# Fitting an antibody to an HPr protein surface

How can a binder cover exposed hydrophobic side chains while satisfying the polar groups around them? That is the problem posed by this site on an HPr family phosphocarrier protein from Coprococcus, where helical residues I44, L45 and F48 lie among serines, lysines and aspartates.

Target sequence: MQITEMKAKVNTMEDIKSLVAILNQFPGDVDVSSAQYVVDGKSILGVFSLDLEKPLTIKFHGEIPDDIDSKLAQYKC

Starting antibody Fv: VH: QVQLQESGPGLVKPSQTLSLTCSFSGFSDDWGYYGIGWIRQPSGKGLEWLAYIEYSDSKVYNPSLKSRLTISKDTSKNQVSLKITSVTAADTAVYFCARVTFESADYWGQGTLVTVSS VL: DIQMTQSTSSLSASVGDRVTITCRASQRIGKFLAWYQQKPGKAVKLLIYYTSNLQSGVPSRFSGSGSGTDYTLTISSLQQEDFATYFCQQFRGGRYTFGQGTKLEIK

The predicted pose of the binder on its target:
Amino acid sequence: MQITEMKAKVNTMEDIKSLVAILNQFPGDVDVSSAQYVVDGKSILGVFSLDLEKPLTIKFHGEIPDDIDSKLAQYKC
Amino acid sequence: QVQLQESGPGLVKPSQTLSLTCSFSGFSDDWGYYGIGWIRQPSGKGLEWLAYIEYSDSKVYNPSLKSRLTISKDTSKNQVSLKITSVTAADTAVYFCARVTFESADYWGQGTLVTVSS
Amino acid sequence: DIQMTQSTSSLSASVGDRVTITCRASQRIGKFLAWYQQKPGKAVKLLIYYTSNLQSGVPSRFSGSGSGTDYTLTISSLQQEDFATYFCQQFRGGRYTFGQGTKLEIK
Repeated sequence: MQITEMKAKVNTMEDIKSLVAILNQFPGDVDVSSAQYVVDGKSILGVFSLDLEKPLTIKFHGEIPDDIDSKLAQYKC
Repeated sequence: QVQLQESGPGLVKPSQTLSLTCSFSGFSDDWGYYGIGWIRQPSGKGLEWLAYIEYSDSKVYNPSLKSRLTISKDTSKNQVSLKITSVTAADTAVYFCARVTFESADYWGQGTLVTVSS
Repeated sequence: DIQMTQSTSSLSASVGDRVTITCRASQRIGKFLAWYQQKPGKAVKLLIYYTSNLQSGVPSRFSGSGSGTDYTLTISSLQQEDFATYFCQQFRGGRYTFGQGTKLEIK
């Protein structure tokens, strides 16, 4: 199974909502982590529960479609 | 006018499956950033979170109970259900459903008592 | 994973007293700490979210503070209706954890 990884930085509640909406468009599983916590990247409650002062690690189970990747560019760090 | 109400069997025999339903109203069609969660309280004891579910169908379970729990939703009926398999006396509690956010559980139902007894 | 400890299980006080209830997390949880009030036969009521924000309809005599691992709920002048059990709660890593509760009883 291919894992595609990126780092993302979110600064506002609206950034988080937008990021999770984009992650919900990905057809496979998505994990988002910060420190020791890993949550479902499609869970807005889960992502909000992470330490957001630090960059998030996002792991996609599969290749990221180009249209989704372009939407994620604004959050890459 | 957020409202939540639990319904359950009242009495369940050991080893059976406990099924609970939360009926809710006052949410937006997509629930916004809220979820529905289940919390229980054995008599004279503290609160124990069991699970929550989001509109996206994302589900999170208390890991100590995960093997026995199934949460599901029926958005057309504004209902969320919880099943607990293989019940014992330790599952006797008042069961609450609540609207949950990343900050809190801001509205709770009144609770429904479930007794596990032979 | 994260344990929430309310070291005092019950506490006696008189109307008019200033009451402080404490809650400690086993690791840092930031500001995502809530307080609840529970009375027999009533739905649980959210009092405080995000450590110090009052929920709508909650009297201003309730306040919350803390950071890192140590949090407090304060009732500045206790009223008859405030005798209840109080729980803290955290939400980190997609999981809710409650303290054991502190029962506030009339002296």

Binder residues carry H: for the heavy chain or L: for the light chain, and target residues have no prefix. Numbering is sequential along each chain, not by an antibody scheme. All structures and outcomes here are computed predictions about the interface, not measurements.

Initially, H:Y52, H:V100 and L:F91 surround L45, while H:F102 meets M13 and F48. Each variant is built from the current lead, the best design so far, and compared with it.

## The heavy-chain loops around L45

Q: Do H:Y33D and H:V100M together help or hurt?

A: They help predicted binding, and both carry forward. In CDR-H1, the tyrosine only grazes K17, I44 and L45, whereas aspartate forms a salt bridge with K17. In CDR-H3, methionine touches L45 less than valine does. Charge pairing is a plausible source of the gain, though neither substitution is tested alone.

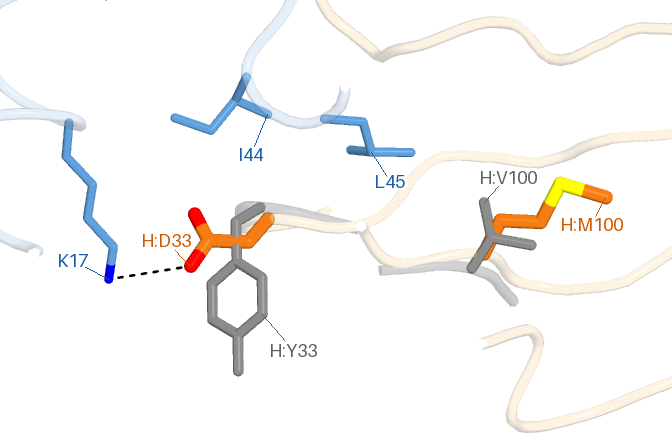
H:Y33D and H:V100M beside K17, I44 and L45, with old side chains gray, new ones orange and target residues blue. Throughout, dashed lines are the polar contacts of just the one model drawn; only those that persist from model to model count as bonds in the text.

Q: Do H:E54V and L:R92V leave binding unchanged?

A: No, predicted binding falls sharply, and the current lead stays. H:E54 in CDR-H2 hydrogen-bonds to S43 and the I44 backbone, while L:R92 in CDR-L3 rests against Y37 and bonds to the S49 backbone. Valine side chains cannot form such bonds, which may explain the loss. The variant cannot be placed reliably, so its contacts are unknown.

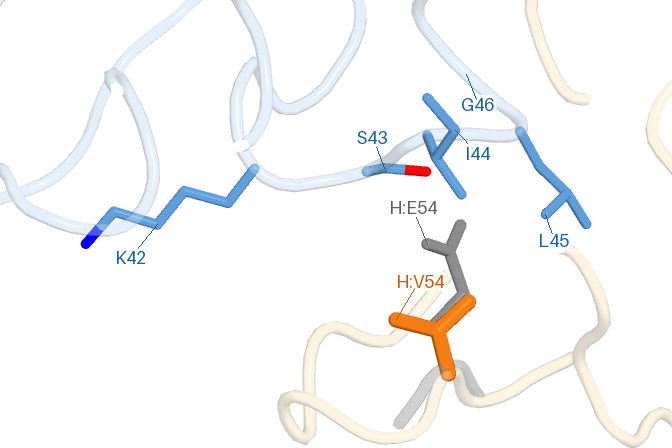
H:E54V overlaid on the earlier design's pose, near S43, I44 and L45.

Q: Would H:S58V, H:V60T and H:M100F make this binder worse or better?

A: Better, by prediction, and all three are kept. In CDR-H2, H:58 trades a hydrogen bond to D40 for packing against K42 and S43. H:T60 brushes S43, where valine had no steady contact, and H:100 still only skims L45. H:E54 loses a bond to the L45 backbone. The new packing may outweigh the lost bonds, but the contributions cannot be separated.

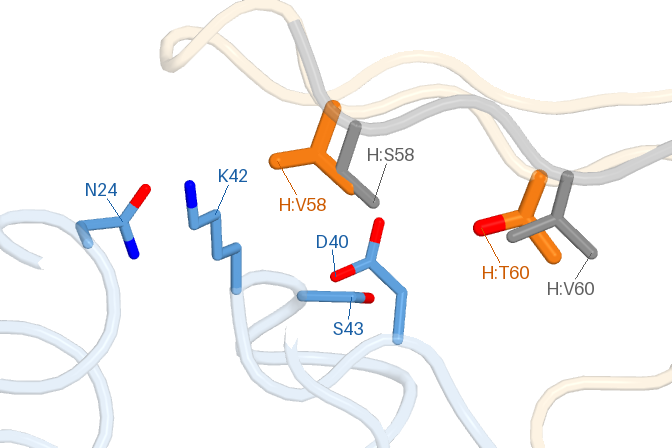
H:S58V and H:V60T with N24, D40, K42 and S43.

Q: Does combining H:S56N with H:F102Y help or hurt?

A: It is predicted to help, making this variant the current lead. Serine scarcely reaches N24 and K42, but the longer asparagine hydrogen-bonds to N24 and the K42 backbone. H:Y102 keeps the contacts with M13 and F48 and adds L45, while L:F32 gains contact with F48. Either substitution could contribute.

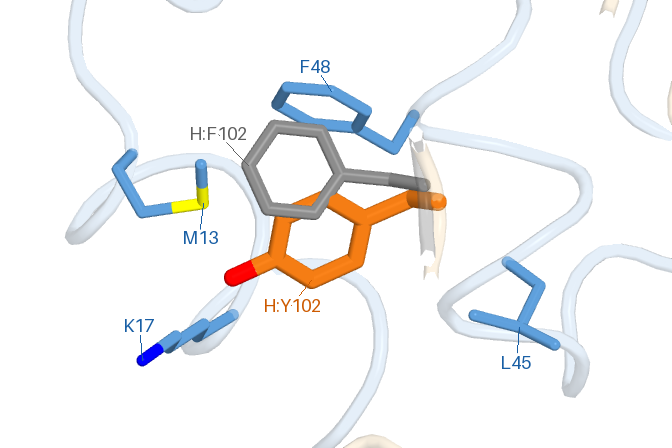
H:F102Y among M13, K17, L45 and F48.

Q: Is binding unchanged by H:E54A and H:Y102L?

A: No, computed binding drops steeply, and neither is kept. Alanine lacks the carboxylate that engages S43 and the I44 backbone, and leucine lacks the ring that covers M13, L45 and F48. Both losses may matter, but the modelled complex is too uncertain to show new contacts.

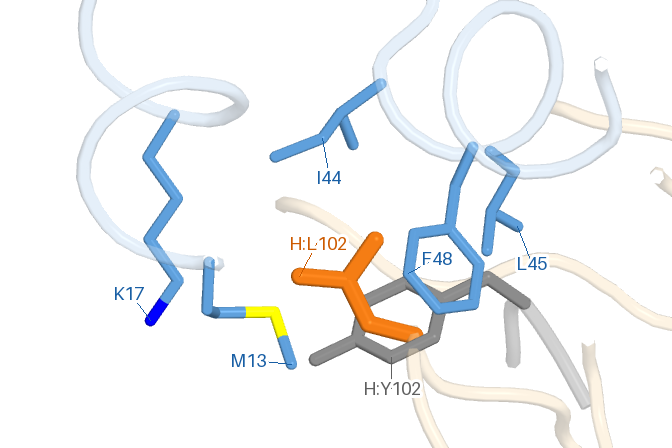
H:Y102L with M13, L45 and F48.

## The flanks of the hydrophobic patch

Q: Hypothetically, would L:F32L and L:L33V make binding worse or better?

A: Better in the prediction, so both join the current lead. In CDR-L1, leucine keeps the phenylalanine's contact with F48 but gives up S49, and L:33 has no steady target contact before or after. Elsewhere, L:R92 gains contact with D51 and L:Q27 loses its hydrogen bond to Q36. These contacts do not clearly explain the gain.

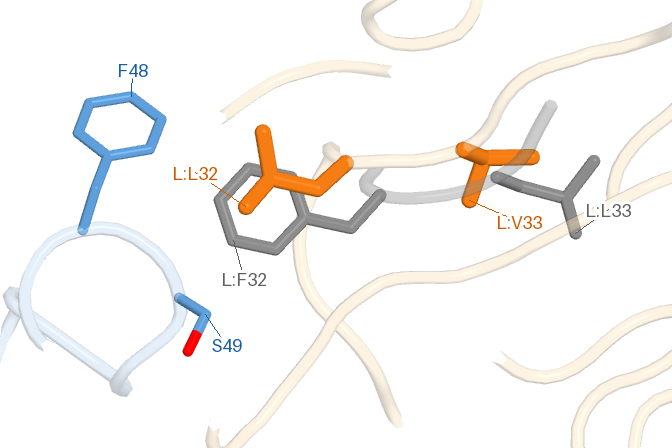
L:F32L and L:L33V shown with F48 and S49.

Q: Do H:D33V and H:G35F help or hurt?

A: They hurt predicted binding badly and are dropped. Valine forfeits the salt bridge to K17. Phenylalanine presses against I44 and L45, where glycine only grazes L45, and H:V58 loses a contact it has with D40 in the current lead. Extra hydrophobic contact apparently cannot replace the charge pair, or the ring may crowd the site.

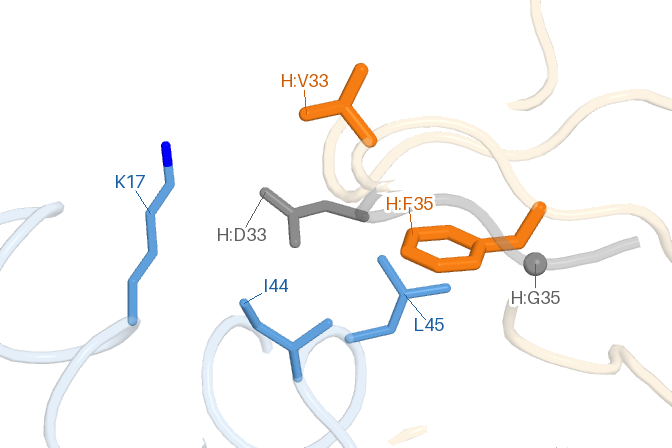
H:G35F and H:D33V beside K17, I44 and L45.

Q: Do H:V58H and L:R92Q leave binding as it is?

A: No, modelled binding goes far down, and the current lead stands. Histidine hydrogen-bonds to D40 but loses valine's contact with K42. Glutamine hydrogen-bonds to Y37 but lacks arginine's contact with D51, and L:L32 leaves F48. New hydrogen bonds need not bring a net gain, since polar groups give up water to form them.

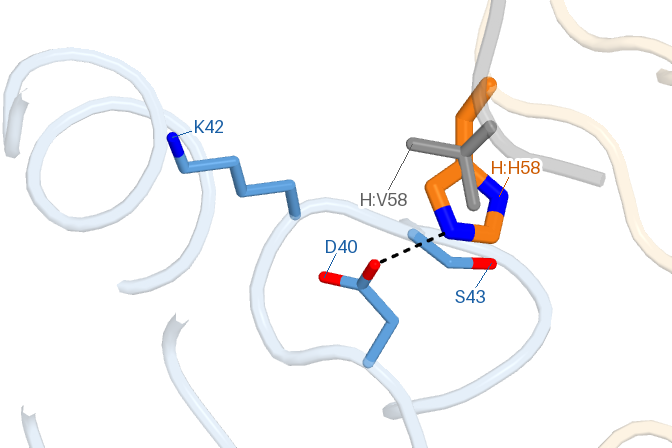
H:V58H next to D40, K42 and S43.

Q: Would H:E54H, H:N56I and L:G93R make a worse binder or a better one?

A: A far worse one, by prediction, and none is kept. All three original residues make hydrogen bonds: H:E54 with S43 and I44, H:N56 with N24 and K42, and L:G93 through its backbone with S49. The substitutions may disrupt these bonds, and arginine may not fit where glycine sits. No reliable placement emerges to check this.

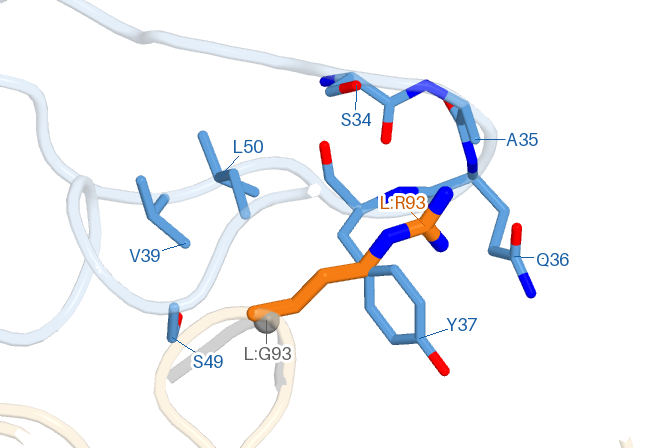
L:G93R superimposed on the earlier design's pose, near Y37, V39, S49 and L50.

## The helix from L45 to S49 and its neighbours

Q: Does pairing H:G35A with H:F100M help or hurt?

A: Neither: predicted binding is about the same, and the current lead stays. Alanine makes fuller contact with L45 than glycine, while methionine, like phenylalanine, only brushes it. L:L32 loses F48 without an evident net cost, suggesting that this contact is not essential.

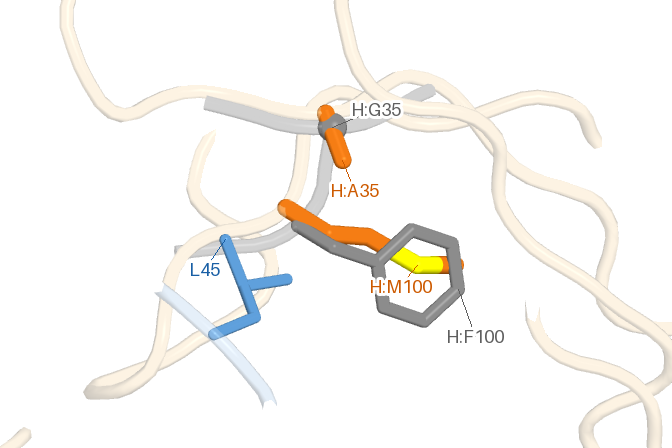
H:G35A and H:F100M around L45.

Q: Do L:L32R and L:G94D leave binding unchanged?

A: No, binding is expected to go down, so both are set aside. Arginine replaces packing against F48 with hydrogen bonds to the F48 and L50 backbones. Aspartate retains glycine's backbone bond to S49 and meets V39, while L:R92 gains a salt bridge with D51. Placing charges beside hydrophobic residues may cost more than these contacts return.

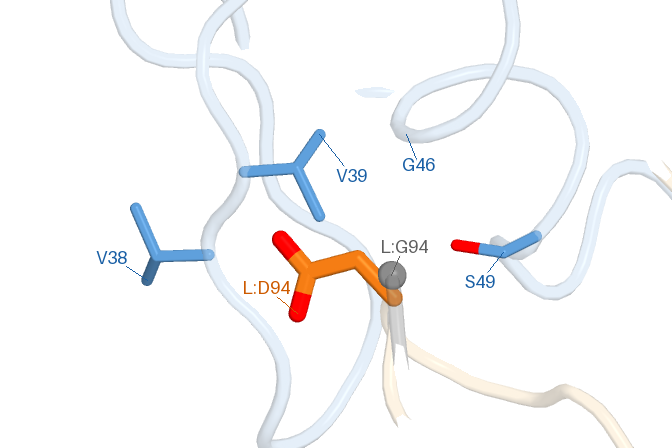
L:G94D with V38, V39, G46 and S49.

Q: Would binding be worse or better with H:V58W and L:F91S?

A: Much worse, as modelled, and the current lead holds. Tryptophan touches D40 and S43 but misses K42. Serine gives up the phenylalanine's packing against L45 and hardly reaches S49, and the backbone-to-backbone bond between L:G93 and S49 disappears. L:L32 shifts from F48 to S49, while H:D33 meets F48. The L:F91 ring may help seat CDR-L3.

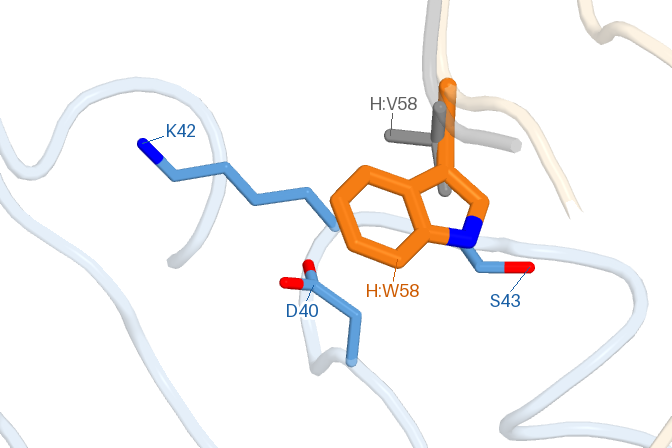
H:V58W beside D40, K42 and S43.

Q: Do H:V58T, H:F100V and L:G94A help or hurt?

A: They hurt computed binding and are not retained. Threonine resembles valine in shape but is more polar, and it loses contact with K42. H:100 still skims L45, L:A94 preserves the backbone bond to S49, and L:L32 loses F48. These modest changes do not single out a cause.

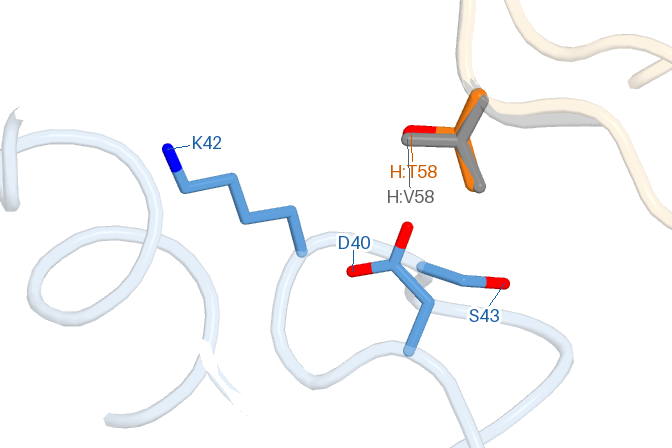
H:V58T with D40, K42 and S43.

Q: Does binding stay unchanged with H:G35A and H:Y102H?

A: Yes, it is predicted to be roughly unchanged, and the current lead remains. Alanine here only grazes L45, as glycine does. Histidine keeps the tyrosine's contact with F48 but loses M13 and L45, suggesting that a smaller aromatic ring can suffice.

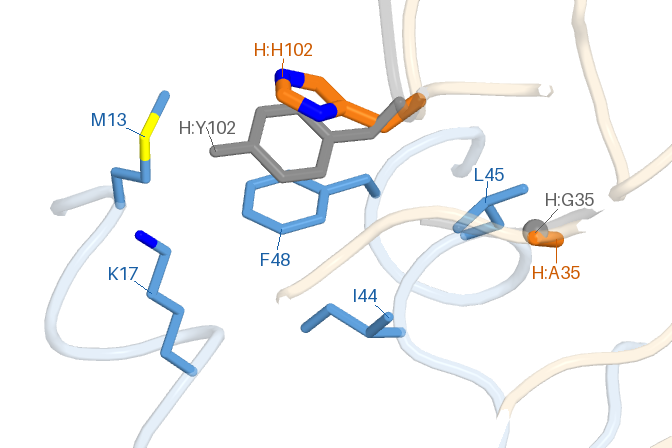
H:Y102H and H:G35A with M13, I44, L45 and F48.

Q: Hypothetically, would H:G35A, H:I36V and L:T51V make this binder worse or better?

A: Neither better nor worse in the prediction, and none carries forward. H:35 stays at the fringe of L45, while H:36 and L:51 have no steady target contact in either form, which may explain the tolerance. L:L32 adds a contact with S49 to no apparent benefit.

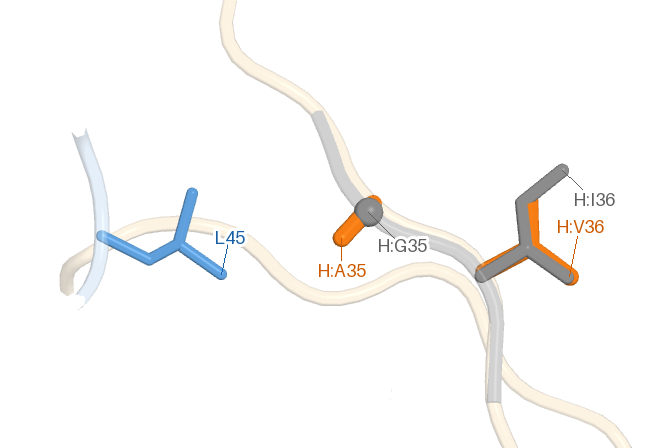
H:G35A and H:I36V shown with L45.

Q: Do H:V58Y, H:Y102E and L:F91L help or hurt?

A: They hurt predicted binding greatly and are discarded. Tyrosine keeps valine's partners, but glutamate puts a charge beside F48 and loses M13 and L45. Leucine at L:91 loses both L45 and S49. The L:G93 backbone-to-backbone bond with S49 also goes, as do the contacts of L:L32 with F48 and L:R92 with D51. H:D33 gains F48 and H:E54 regains its L45 backbone bond, apparently too little to offset poorer coverage of the helix.

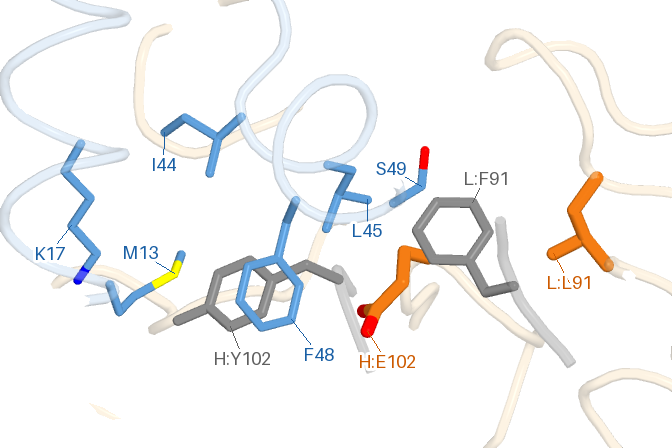
H:Y102E and L:F91L with M13, L45, F48 and S49.

## The whole interface

The best design is the lead established by the sixth variant. Relative to the start, it carries H:Y33D, H:S56N, H:S58V, H:V60T, H:V100F, H:F102Y, L:F32L and L:L33V. Its predicted binding is far better, and its interface is modelled with confidence.

Final design: VH: QVQLQESGPGLVKPSQTLSLTCSFSGFSDDWGDYGIGWIRQPSGKGLEWLAYIEYNDVKTYNPSLKSRLTISKDTSKNQVSLKITSVTAADTAVYFCARFTYESADYWGQGTLVTVSS VL: DIQMTQSTSSLSASVGDRVTITCRASQRIGKLVAWYQQKPGKAVKLLIYYTSNLQSGVPSRFSGSGSGTDYTLTISSLQQEDFATYFCQQFRGGRYTFGQGTKLEIK

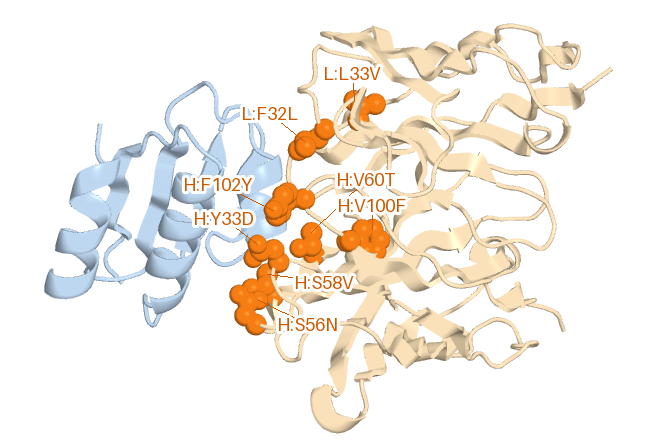
The final complex, with the target pale blue, the binder pale orange and side chains that differ from the start as orange spheres.

The predictions favor aromatic cover for the hydrophobic centre: H:Y52 and L:F91 against L45, and a ring at H:102 against F48, where histidine appears tolerated. Leucine at L:32 borders this patch.

Around it, they favor matched polar partners: aspartate at H:33 for K17, glutamate at H:54 for S43 and the I44 backbone, and asparagine at H:56 for N24 and the K42 backbone. Compact valine at H:58 lies along D40, K42 and S43, while glycines at L:93 and L:94 offer their backbones to S49.

They disfavor variants that replace H:D33, H:E54, H:V58 or L:R92, remove the ring at L:91 or H:102, put a bulky residue at H:35 or L:93, or add charges beside F48 and V39. Because every variant combines substitutions, these preferences for individual positions remain inferences.